The target was a putative rSAM target protein of the CGCGG family, from Halorubrum.

Target sequence: MSEIDTVVDSDATADHDATADHDDLPAFLTEEHAGSWSANLELDRYADDRESLVEHALLAVERTDPAHHVNLVTHPEHGNPEPYLGERLRERFPEATAEVVDQCGCGGYVYRVEP

Starting binder: GKTYYIQKGPSLYQAYLKIGGIEYDISIFMRKNYALVEIYISDGKEYEFKIESKDKKIIGKRVKNILRKIFKEEGVSLEEAEEFIERVKELIEN

The predicted pose of the binder on its target:
């Protein structure tokens, strides 16, 4: 069995030392993404940690090829991402566009960003 | 070599495969009465399928068949992709 198999459950909420935040990254942030993709920001680790959600959202956009898009699938606990994430995206990525394109019945959002 | 990950949220069942320098992102958006399957290939190809079913076993089987067809068309042997495809099916069904 030569394949790497990573099954990630969102239990990374026990951060008591923030000296290396990138070392606790979920699997979807361990690669540069050359194509379009989805960033799973609805994981349980984000439910009570909006700062981590925003930080990882910005990293996801940074790791997205400008010719493509990333779907930021945000946690329902925080509601519509536009008020808490839109300004940060415009400040960091002034040429990007961002749009809510879907919402699940659980209250979560699909926030599509074209960098 | 190849790398993959599988990650399950409340509504997004997500799978990723990198093989032969090509990336495959499979985003399965689970909704009440259907699943929306978006497949992005790093060469720019995109596929979208809507599976109108509440039955995760039906959804899993259909996604498996979709992936087998796409990987065949892309020149990825099913021997190389079969473990990944089964993991995606299990992700959906369990």

All structures were computer models, and all binding outcomes were predicted from them rather than measured.

## Step 1: Lys2

K2N, in the binder's first strand, was predicted to leave binding about the same. Neither lysine nor asparagine made a lasting contact with the target, which probably explained the indifference. The starting sequence remained the working design.

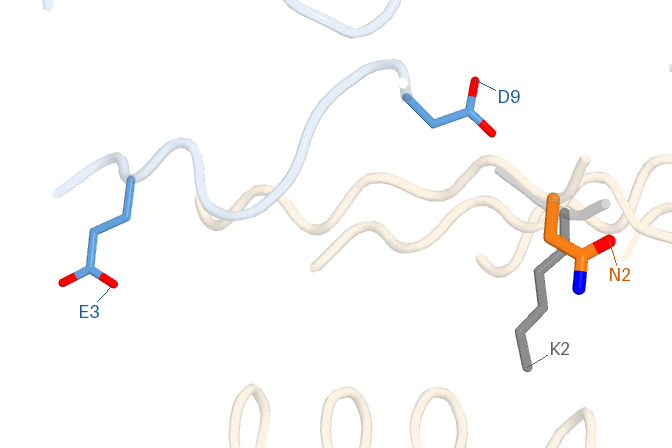
K2N with target Glu3 and Asp9, showing the old side chain in gray, the new one in orange and target residues in blue. Each close-up shows one of several predicted models, with close polar atoms joined by dashes; the text goes by what most predictions agree on, which may be fewer bonds.

## Step 2: Tyr4, Ile6 and Lys8

Together, the first-strand edits Y4H, I6Q and K8V were predicted to weaken binding greatly and were dropped. Unlike the tyrosine, His4 lay against target Ile4, Asp5 and Thr6 and hydrogen-bonded to the Asp5 backbone, while positions 6 and 8 still only grazed the target. Elsewhere, binder Glu38 lost its salt bridge to target Arg112, and binder Tyr40 left target Trp37. No single edit could be blamed.

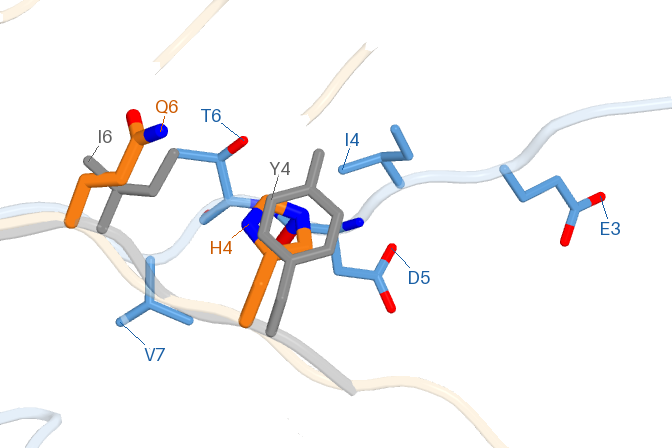
Y4H and I6Q with target Ile4, Asp5, Thr6 and Val7.

## Step 3: Glu83

E83R reversed a charge in the binder's second helix with little effect on predicted binding. Neither side chain engaged the target steadily, and the edit was not kept.

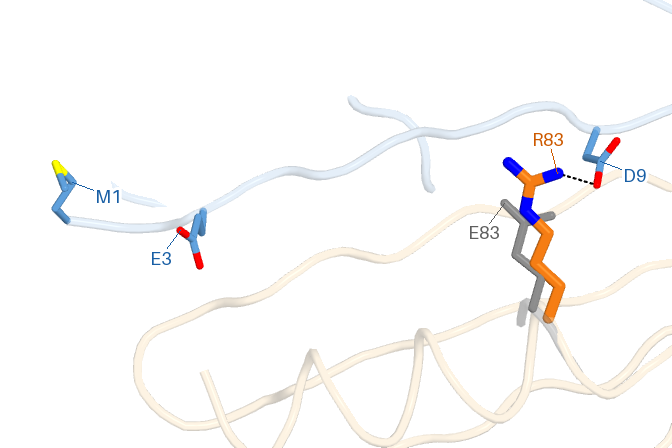
E83R with target Met1, Glu3 and Asp9.

## Step 4: Lys18

K18Y, in the second strand, was predicted to weaken binding sharply. Lysine had only brushed target Glu31, whereas tyrosine packed against it and hydrogen-bonded to the backbone of target Glu32. Binder Tyr16 meanwhile lost its own contact with that Glu31, so the new ring may have displaced a useful neighbor. Lys18 stayed.

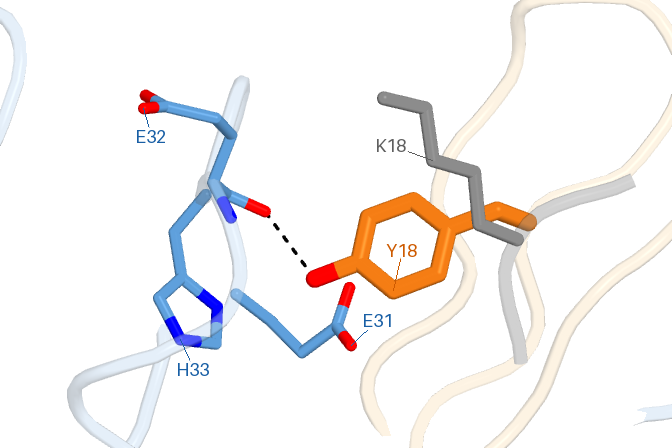
K18Y with target Glu31, Glu32 and His33.

## Step 5: Ile6

The first-strand edit I6E was predicted to strengthen binding and entered the working design. Isoleucine had grazed target Thr6 and Val7, and glutamate found no steady partner, so the contacts did not explain the gain.

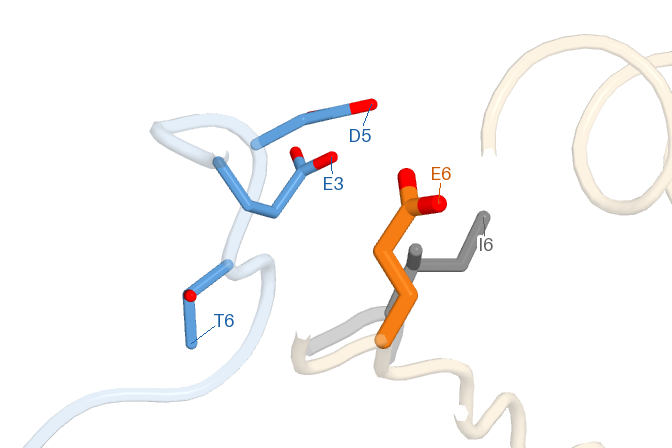
I6E with target Glu3, Asp5 and Thr6.

## Step 6: Arg31

Much weaker binding was predicted for the loop edit R31E, which was discarded. Arginine had formed a salt bridge with target Asp102 and rested against target Cys104. With glutamate, the binder could not be placed reliably, plausibly because an attraction to Asp102 had become a repulsion.

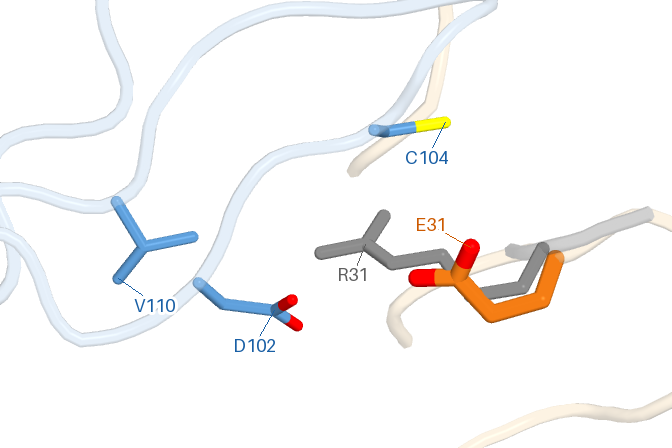
R31E laid onto the earlier design's pose, with target Asp102, Cys104 and Val110.

## Step 7: Tyr5

Y5I, in the first strand, was predicted to weaken binding severely. Tyrosine had packed against target Ala27 and Phe28, and the variant's position on the target was uncertain. A shorter, branched side chain probably could not replace the broad ring against this nonpolar patch. Tyr5 was retained.

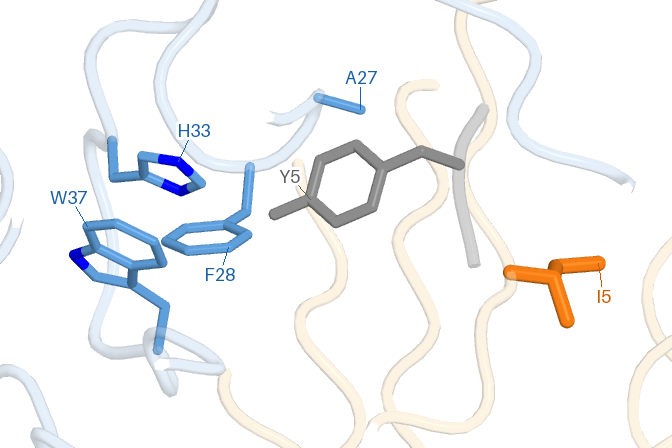
Y5I laid onto the earlier design's pose, with target Ala27, Phe28, His33 and Trp37.

## Step 8: Tyr4, Lys8 and Pro10

Combining Y4I, K8D and P10E was predicted to weaken binding greatly, and no dependable complex emerged. Binder Tyr4 and Lys8 had made little or no contact, but Pro10, in the following loop, had rested on target Glu42. Added negative charge near that glutamate may have been repelled, although the edits were not separated. None was kept.

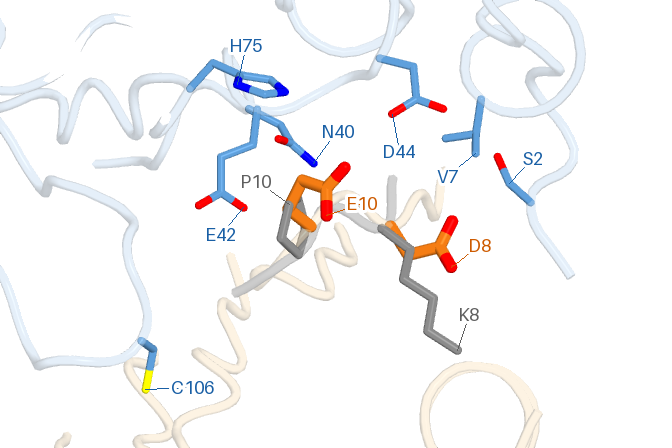
P10E and K8D with target Asn40, Glu42 and Asp44.

## Step 9: Gln7, Asp25 and Ser42

Q7Y, D25Y and S42H together gave far weaker predicted binding and were set aside. Binder Gln7 had touched target Asn40 and Leu43, binder Asp25 target Trp37, and binder Ser42 target Ala34. The variant had no trustworthy placement. Larger rings at these strand and loop sites may have crowded the interface.

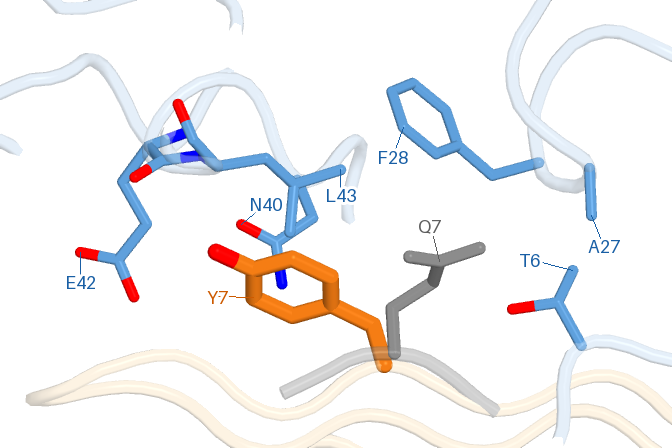
Q7Y laid onto the earlier design's pose, with target Phe28, Asn40 and Leu43.

## Step 10: Ser11

The loop edit S11A was predicted to weaken binding greatly. Alanine preserved the backbone hydrogen bond to target Glu42 and the packing against target Cys104, but lacked the hydroxyl that had also bonded to Glu42. That loss was a likely cause, though the salt bridge from binder Glu38 to target Arg112 vanished too. Serine stayed.

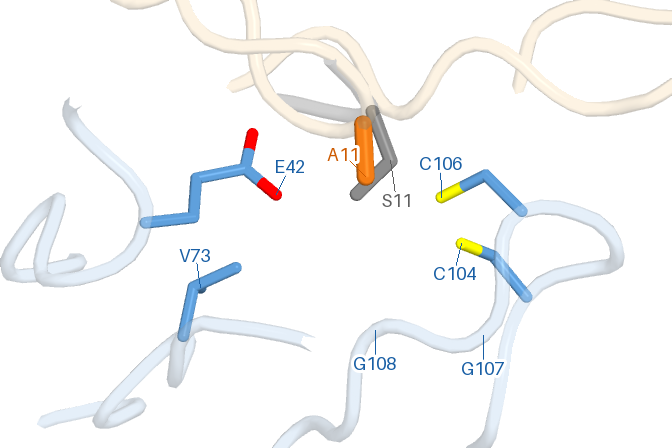
S11A with target Glu42, Cys104 and Cys106.

## Step 11: Tyr4

Stronger binding was predicted for Y4L, which joined I6E in the working design. Neither tyrosine nor leucine at this first-strand site held a steady contact with the target, leaving the improvement unexplained.

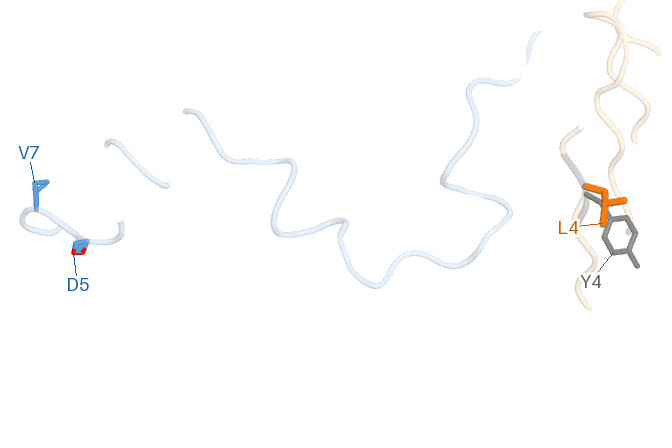
Y4L with target Asp5 and Val7.

## Step 12: Thr3, Ser11 and Ser42

T3I, S11R and S42K were jointly predicted to weaken binding severely and were rejected. Binder Thr3 had skimmed target Glu31, binder Ser11 had bonded to target Glu42, and binder Ser42 had touched target Ala34. The variant's binding geometry was unresolved. Losing the Ser11 hydroxyl may again have mattered, but the other edits could have contributed.

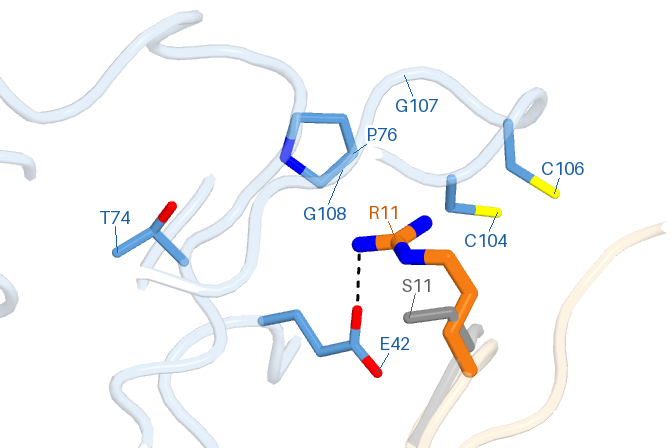
S11R with target Glu42, Cys104 and Cys106.

## Step 13: Glu38

E38Q, in the fourth strand, was predicted to weaken binding sharply and was not adopted. The neutral amide traded a salt bridge with target Arg112 for a hydrogen bond to target Asn71, and binder Leu12 lost contact with target Ser38. This suggested that negative charge was useful in this part of the binder.

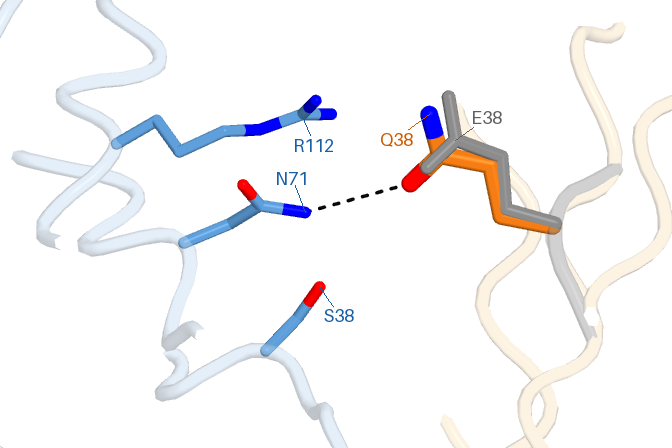
E38Q with target Ser38, Asn71 and Arg112, the old binder laid onto the new pose.

## Step 14: Ser11, Glu23 and Ser27

Predicted binding fell steeply with S11E, E23H and S27H, so the working design stood. Binder Glu11 kept the backbone bond to target Glu42 but replaced the side-chain bond with a close, presumably repulsive, pairing of negative charges. In the third strand, His23 added contacts with target Glu32, while His27 kept the bond to target Ser38 and reached target Trp37. The histidines' own effects could not be isolated.

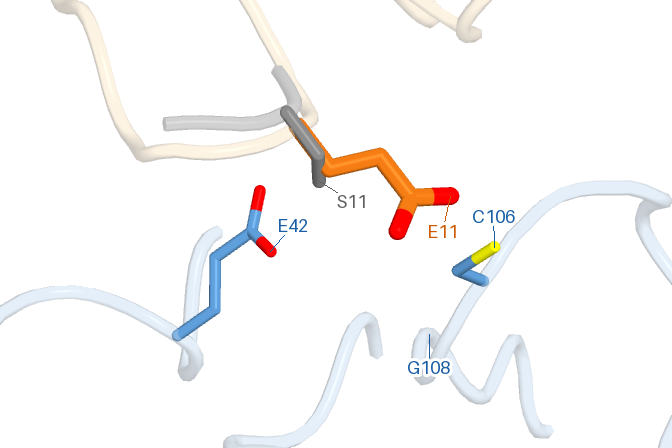
S11E with target Glu42, Cys106 and Gly108, the old binder laid onto the new pose.

## Step 15: Glu23

E23L was predicted to weaken binding and was left out. Glutamate had lain against target His33 and Ala34 and hydrogen-bonded to the Ala34 backbone. Leucine, whose side chain cannot form such a bond, touched target Glu31 instead, and binder Tyr5 and Gln7 lost contact with target Phe28. A polar side chain appeared to suit this target loop better.

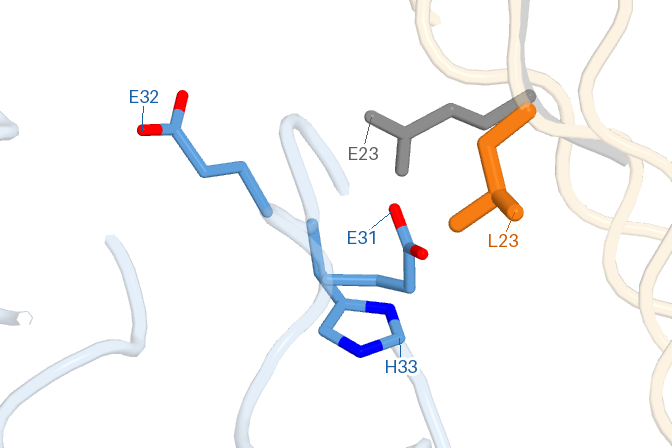
E23L with target Glu31, Glu32 and His33, the old binder laid onto the new pose.

## Step 16: Gln7, Gln14 and Glu38

As a group, Q7D, Q14V and E38D were predicted to strengthen binding and were carried forward. Binder Gln7 had most recently touched target Phe28, whereas Asp7 hydrogen-bonded to target Asn40 and packed against it and Leu43. In the second strand, Val14 gave up glutamine's bonds to the backbone of target Ser38 and Asn40. Binder Asp38 kept its charge but lost the salt bridge to target Arg112, so that bridge seemed dispensable here. The Asp7 contacts may have outweighed these losses, but no edit was tested alone.

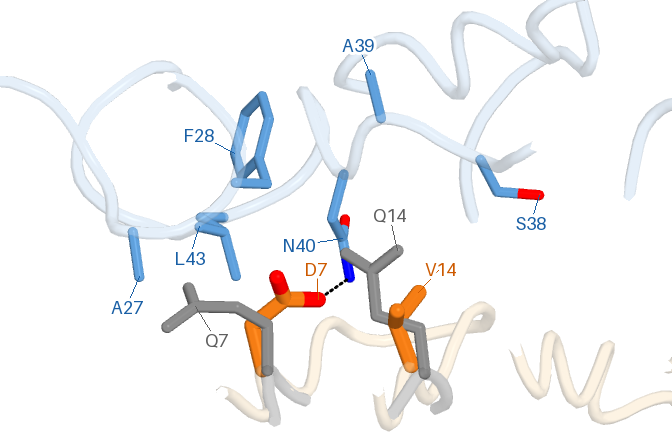
Q7D and Q14V with target Phe28, Ser38, Asn40 and Leu43.

## The resulting design

The best design came from step 16 and carried Y4L, I6E, Q7D, Q14V and E38D. It was predicted to bind far more strongly than the starting binder, with a confidently modeled interface.

Final binder: GKTLYEDKGPSLYVAYLKIGGIEYDISIFMRKNYALVDIYISDGKEYEFKIESKDKKIIGKRVKNILRKIFKEEGVSLEEAEEFIERVKELIEN

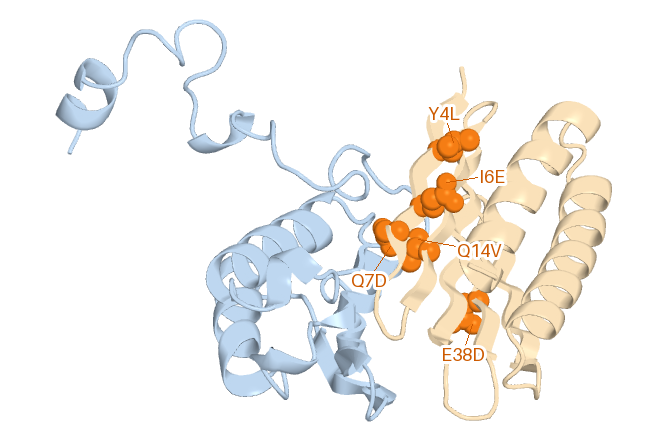
The whole final complex, with the target pale blue, the binder pale orange and side chains that differ from the start as orange spheres.

## What the predictions favored

Single edits gave the clearest guidance. The predictions favored an aromatic ring at binder position 5 against target Ala27 and Phe28, a small hydroxyl at 11 for target Glu42, and a positive side chain at 31 for target Asp102. They also favored a hydrogen-bond acceptor at binder position 23 for the backbone of target Ala34, and an acidic residue at 38. Binder Leu4 and Glu6 helped without steady contacts, while Asp7, Val14 and Asp38 were supported only as a set.

Several unedited residues also carried the modeled interface. Binder Leu12 made backbone hydrogen bonds to target Asn40 and Glu42 and packed against target Val73, and binder Phe29 covered target Val110. Binder Tyr40 set its ring against target Trp37 and hydrogen-bonded to target His69 and Asn71.

The predictions disfavored negative charge facing target Asp102 and tyrosine at binder position 18. Less certainly, because the edits came in groups, they disfavored acids at binder positions 8, 10 and 11 near target Glu42, and bulky residues at 7, 25 and 42. New contacts were no guarantee of stronger predicted binding, especially when established ones were lost.